An aspartate on a helix of the target, the DUF6894 domain-containing protein from Microvirga, stood out at this site because it placed a negative charge right beside a patch of hydrophobic side chains. An 88-residue minibinder faced that surface, mainly through its third helix. All the structures and effects described here came from a prediction model, and real binding may differ.

Target sequence: MPRYYFHVIDGRSIIDNEGAELAGLRQARVEAIQLAGAILRDEGDTFWKGEQWHMNVTDASGRSVLKLHFSADDQGIAPDEDREIETLA

Starting binder: MNLEEKFDEIIRKIDEFGEGEEIERVKYLINKLKGRALKSKHLFRIRYLSEKTIKRIDDIKAKGNYSKDEVLREGNEFLIFLKKTLAQ

Predicted starting complex, target first:
Amino acid sequence: MPRYYFHVIDGRSIIDNEGAELAGLRQARVEAIQLAGAILRDEGDTFWKGEQWHMNVTDASGRSVLKLHFSADDQGIAPDEDREIETLA
Amino acid sequence: MNLEEKFDEIIRKIDEFGEGEEIERVKYLINKLKGRALKSKHLFRIRYLSEKTIKRIDDIKAKGNYSKDEVLREGNEFLIFLKKTLAQ
Repeated sequence: MPRYYFHVIDGRSIIDNEGAELAGLRQARVEAIQLAGAILRDEGDTFWKGEQWHMNVTDASGRSVLKLHFSADDQGIAPDEDREIETLA
Repeated sequence: MNLEEKFDEIIRKIDEFGEGEEIERVKYLINKLKGRALKSKHLFRIRYLSEKTIKRIDDIKAKGNYSKDEVLREGNEFLIFLKKTLAQ
């Protein structure tokens, strides 16, 4: 069975040095989504710092077979000002 | 490091603060849950949590003015998320 490695980069590299044998790329996509979903659900404040977050899934040769990117786009958008506008009423 | 070695590394980094009832409790619980963690269907999440905990403890120690409470807090956080993951 192919072996895949699930590396997470969130300001730091959190390297998967063990990997896992999976049936194929379809299973690797499912595992990647499940891991990313768990991180987003449990560590939500990390993704609101505006830093790039991504997961790089590699095969045994080190070739990237899947990349997931997730980021907050705070650049070019003013901070939430609706509270100040509401108080002018 | 494999997952078992990551659990042992977390225990070792907490043990470096010496004796204490809370230190011993946190080490005991991490070691107790290791067997369930190694058999979990959520291995990738547990490996991620373990590696992140190691890096967080290392970052705290690198600051040079840390307290044992900061490291114990990371150990307790690891236990909280580990227990949640094992319950799913």

Each mutant was built on the running best and compared with it. Mutations always refer to binder positions.

## R45Y

Binder R45, on helix 3, lay against target A38 and formed a salt bridge with that aspartate, D42. The R45Y mutant was compared with the starting design, and its predicted binding was far better, so it became the running best.

The tyrosine contacted target L35, A38, I39 and D42 and hydrogen-bonded to D42. Binder K84 also gained a salt bridge to D42, though it came close to the like charge of target R41. The ring probably covered the hydrophobic face of the helix while its hydroxyl still gave the aspartate a partner.

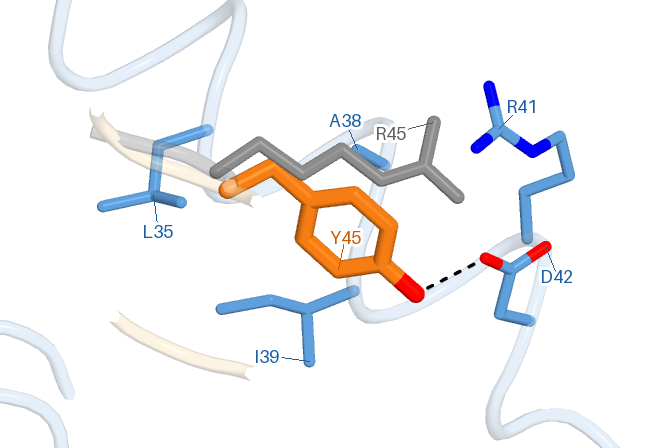
R45Y, with the old side chain in gray, the new one in orange, and target L35, A38, I39, R41 and D42 in blue. The close-ups each come from a single predicted structure, whose polar contacts are dashed; some don't hold up in repeat predictions, and the text doesn't count them.

## Y45I

Isoleucine replaced the tyrosine that spanned target L35, A38, I39 and D42. With Y45I, the binder ended up with far worse predicted binding. The model could not place it reliably, so there were no new contacts to read. A short, branched side chain presumably lacked both the reach and the polar tip of tyrosine.

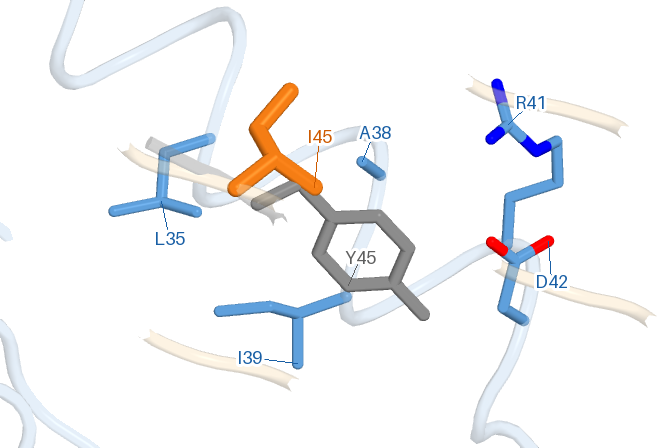
Y45I beside target L35, A38, I39 and D42.

## Y48I

One turn along helix 3, binder Y48 rested on target V8, I14 and I39 and hydrogen-bonded to E43. Placing Y48I in the running best shifted modelled binding sharply for the worse. No trustworthy complex emerged, which suggested that hydrophobic character alone was not enough here.

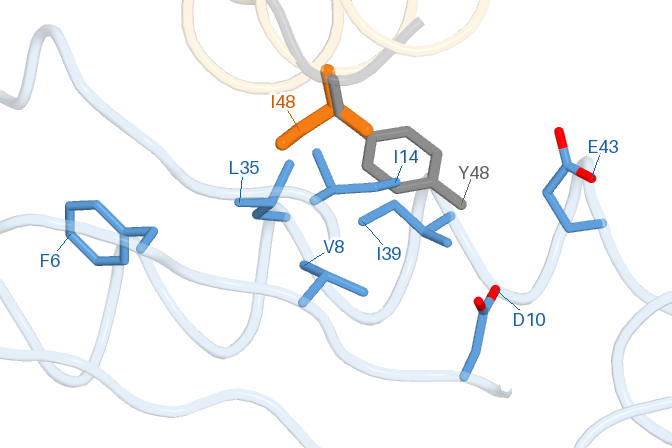
Y48I among target residues including V8, I14, I39 and E43.

## N2Y

Binder N2, in the N-terminal loop, only grazed target E18. The N2Y mutant was assessed against the running best, and its computed binding was worse.

The ring settled against E18, and binder R47 gained a salt bridge to target D16, but the backbone of binder L3 lost its hydrogen bond to E18. Making room for a bulky residue may have cost more than the added contact returned.

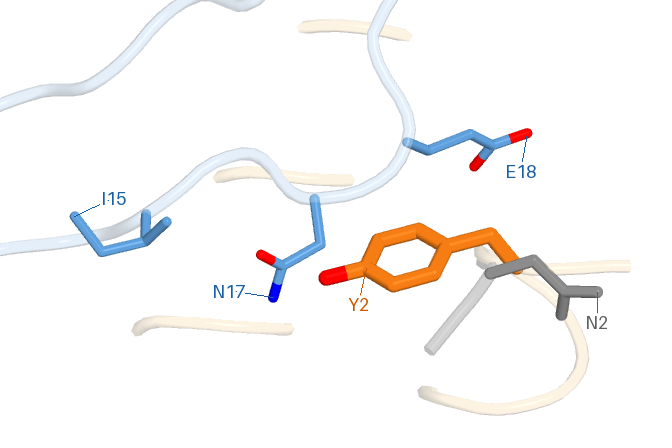
N2Y near target I15, N17 and E18.

## R47M

Binder R47, on helix 3, lay along target E18, formed a salt bridge with it and hydrogen-bonded to the backbone of target G19. As for R47M, the binder was predicted to bind less well.

Methionine still touched E18 but made neither polar interaction, and the hydrogen bond from binder L3 to E18 went too. This acidic target loop apparently needed the charged, hydrogen-bonding end of arginine.

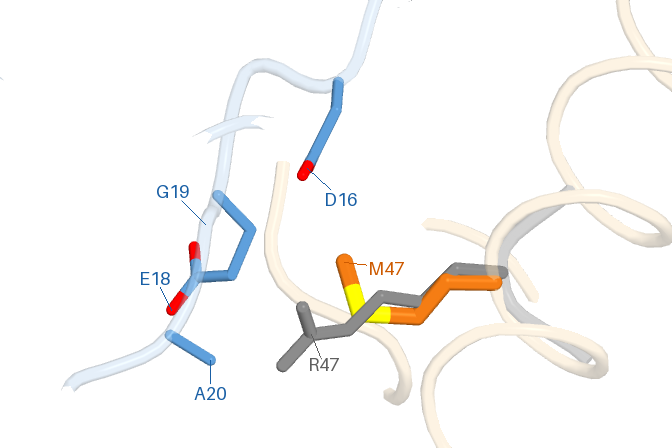
R47M alongside target D16, E18, G19 and A20.

## Y48V

Valine took the place of the tyrosine that touched target V8, I14, I39 and E43. In the running best, Y48V caused a large drop in predicted binding. The model found no dependable arrangement for the pair. Valine was probably too short to span a surface formed by a strand, a loop and a helix.

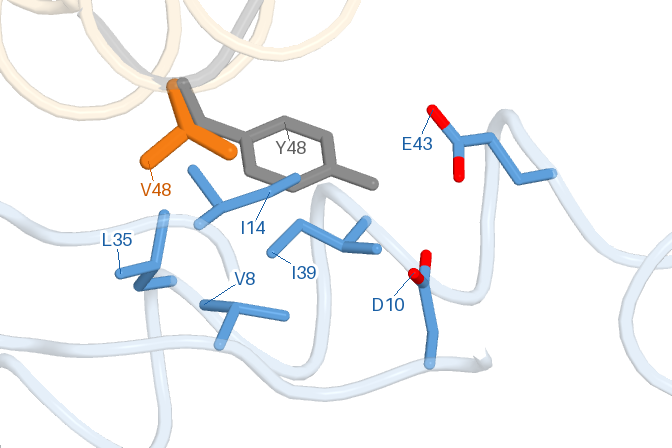
Y48V with target V8, I14, L35, I39 and E43.

## N2T

N2T put a small polar residue where asparagine had brushed target E18. Set against the running best, this mutant was judged about equal in predicted binding and was not carried forward. Threonine made the same glancing contact, and its modest size probably left the neighboring backbone undisturbed.

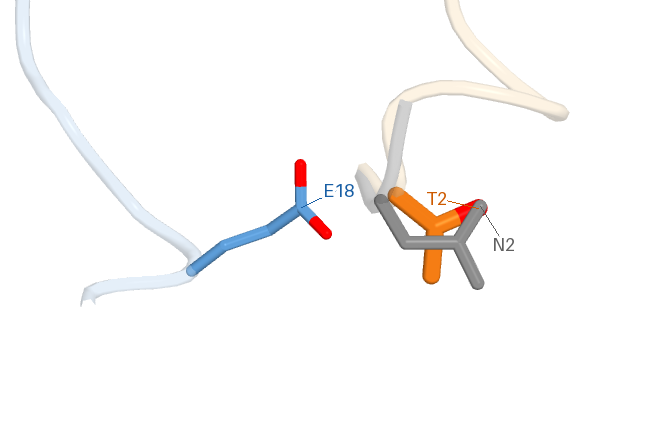
N2T next to target E18.

## Y48F

Y48F kept the ring that lay on target V8, I14 and I39 and removed the hydroxyl that bonded to target E43. The binder came out with worse modelled binding.

Phenylalanine held the hydrophobic contacts but no longer reached E43, which pointed to a real contribution from the hydroxyl in the model. The loss was smaller than with isoleucine or valine, so the ring seemed to matter in its own right.

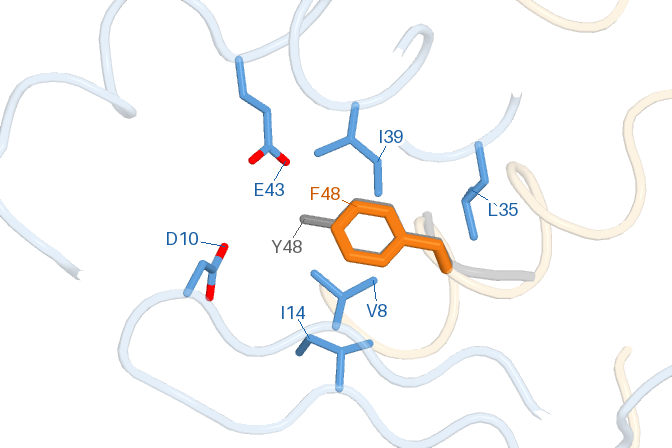
Y48F facing target V8, I14, I39 and E43.

## Y48R

Arginine replaced the same tyrosine, between the hydrophobic V8, I14 and I39 and the acidic E43 of the target. Introducing Y48R made expected binding far weaker, and the binder's position became uncertain. Arginine could in principle pair with E43, but bringing a charge into that greasy patch and giving up the ring were likely too costly.

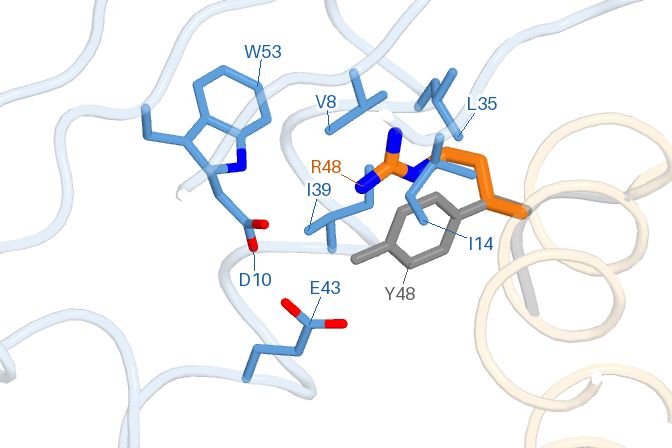
Y48R laid onto the earlier design's pose, with target V8, D10, I14, I39, E43 and W53.

## M1R

The binder's first residue, M1, had only marginal contact with target N17 and E18. When the M1R mutant was weighed against the running best, its computed binding was much the same, and methionine stayed. Arginine skimmed the same residues without forming a salt bridge, perhaps because a chain end is too loosely held to benefit from a nearby charge.

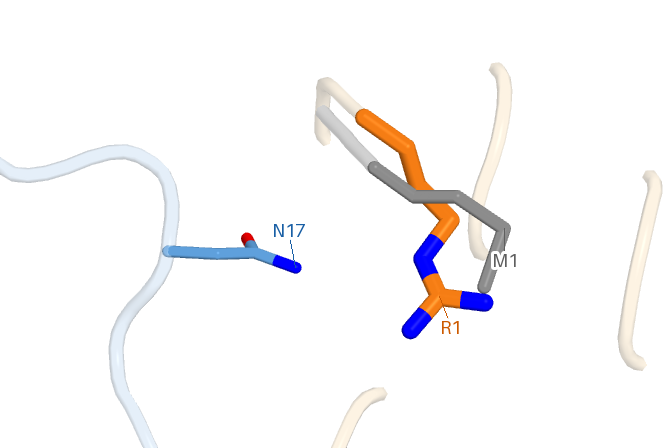
M1R near target N17.

## F81W

Binder F81, on helix 4, leaned against target D42. With F81W, the binder ended up weaker in the prediction.

Tryptophan still touched D42, but binder K84 lost its salt bridge to that residue, along with its close approach to target R41. The larger ring may have disturbed how helix 4 met the target, with the lost ion pair outweighing any relief from repulsion.

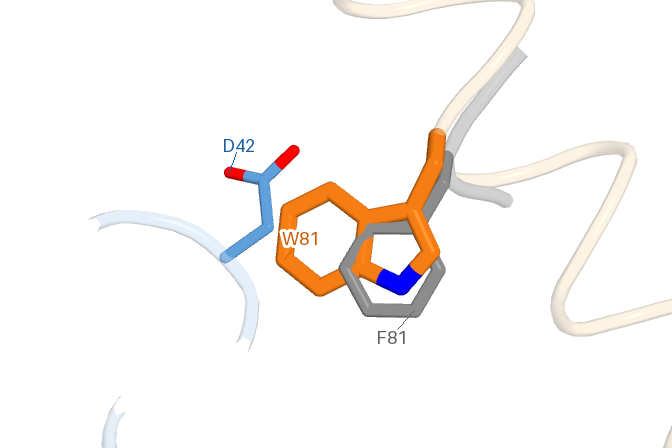
F81W against target D42.

## Y45K

Lysine replaced the tyrosine that covered target L35, A38 and I39 and bonded to D42. Added to the running best, Y45K lowered predicted binding by a wide margin.

The lysine formed a salt bridge with D42, touched A38 and hydrogen-bonded to its backbone, but left L35 and I39 behind. Contacts shifted elsewhere too: binder K34 paired with target E18, for example, while binder L3 lost its hydrogen bond to E18 and binder E51 came off target I14. Taken with the original arginine, this suggested that charge pairing could not replace the ring's coverage.

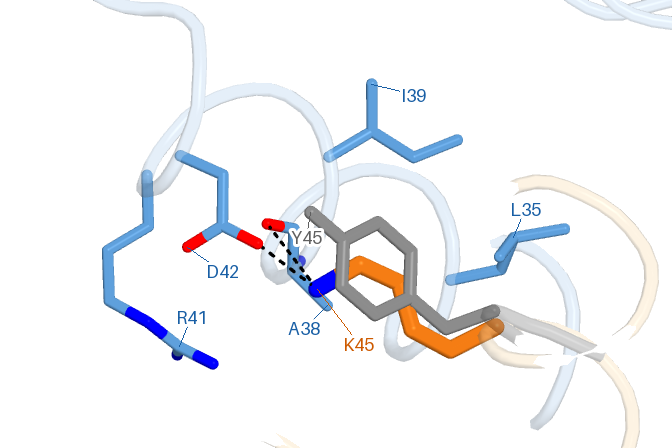
Y45K beside target L35, A38, I39 and D42.

## F44W

Binder F44, on helix 3, sat among target F6, A20, E31 and L35. The F44W mutant was compared with the running best, and its modelled binding was judged far worse. No reliable complex was obtained, so contacts could not explain the result, though the indole may simply have been too large for the space.

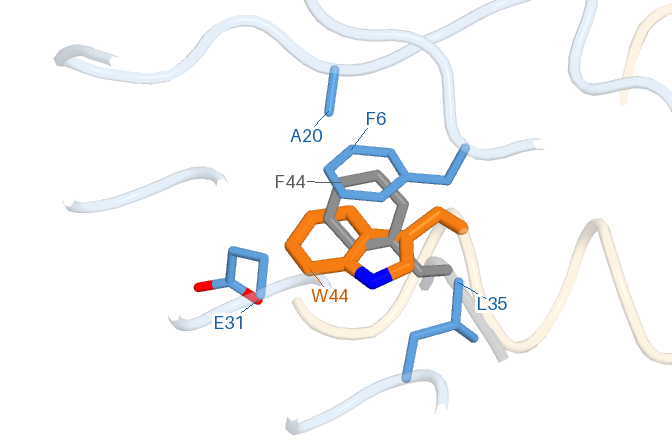
F44W among target F6, A20, E31 and L35.

## K55Q

In the running best, binder K55 on helix 3 lay against target I14. As for K55Q, the binder was predicted to bind better, and this mutant became the running best.

Glutamine traded that contact for a hydrogen bond to the backbone of target S13. Lysine had made such a bond in the starting design, so the bond may not have been the whole explanation. A neutral amide possibly also sat more comfortably near the positive R12 of the target.

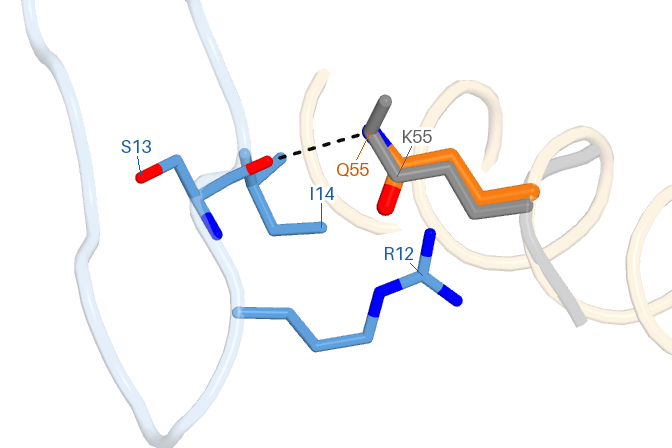
K55Q alongside target R12, S13 and I14.

## T85K

Binder T85, on helix 4, was just within reach of target R41. Placed in the running best, T85K shifted computed binding strongly for the worse.

The lysine gained a salt bridge to target D42 but sat near the positive R41, and binder Y45 lost both its contact and its hydrogen bond with D42. The new charge seemed to compete with the tyrosine for the aspartate while adding repulsion.

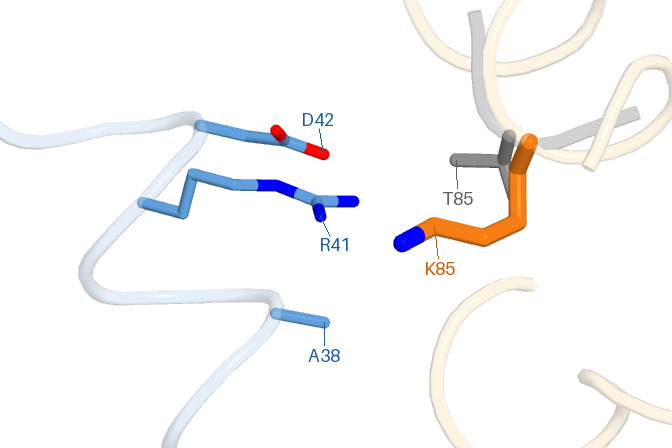
T85K near target A38, R41 and D42.

## F44L

F44L put a smaller aliphatic residue where the ring had touched target F6, A20, E31 and L35. The binder ended up with better predicted binding, and the mutation was kept.

Leucine contacted only F6 and L35. Elsewhere, binder R47 gained a salt bridge to target D16, and binder Q88 lost a hydrogen bond to target R41. Less bulk may have let helix 3 settle more favorably, which would also fit the tryptophan result.

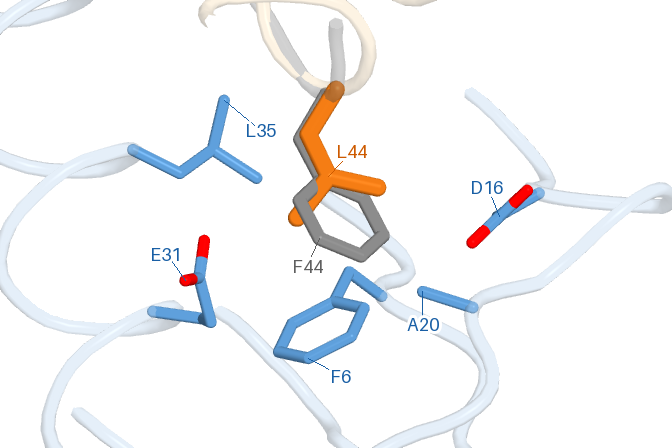
F44L with target F6, D16, A20, E31 and L35.

## What the predictions favored

The best design overall carried R45Y, K55Q and F44L. It had a confidently modelled interface and far better predicted binding than the start.

Final binder: MNLEEKFDEIIRKIDEFGEGEEIERVKYLINKLKGRALKSKHLLYIRYLSEKTIQRIDDIKAKGNYSKDEVLREGNEFLIFLKKTLAQ

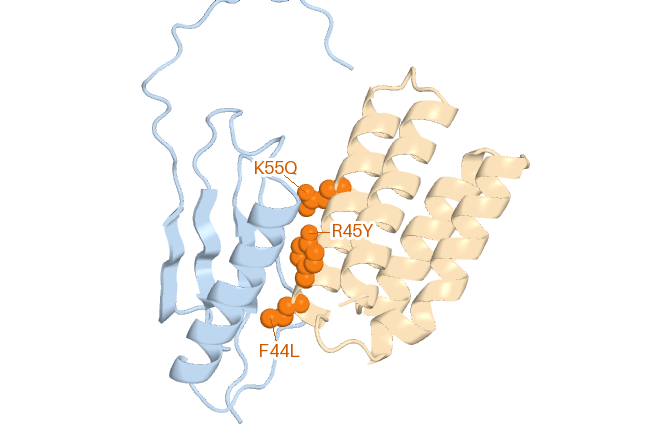
The final complex, with the target in pale blue, the binder in pale orange and the side chains that differ from the start as orange spheres.

The predictions favored an interface carried by tyrosines at binder positions 45 and 48, each laying its ring on hydrophobic residues and offering its hydroxyl to a target acid, D42 or E43 respectively. Around them, the preferred residues were a medium-sized hydrophobe such as leucine at 44, arginine at 47 for target D16 and E18, and glutamine at 55 for the backbone of target S13. Binder K52 and D59 added salt bridges to target E43 and R12, though neither was varied. On helix 4, phenylalanine at 81 left the salt bridge between binder K84 and target D42 intact.

The model disfavored short branched or positive side chains at binder positions 45 and 48, tryptophan at 44 or 81, methionine at 47, and a lysine at 85 next to target R41. The changes tried at the binder's N-terminus brought no predicted gain, and a bulky ring at position 2 was best avoided.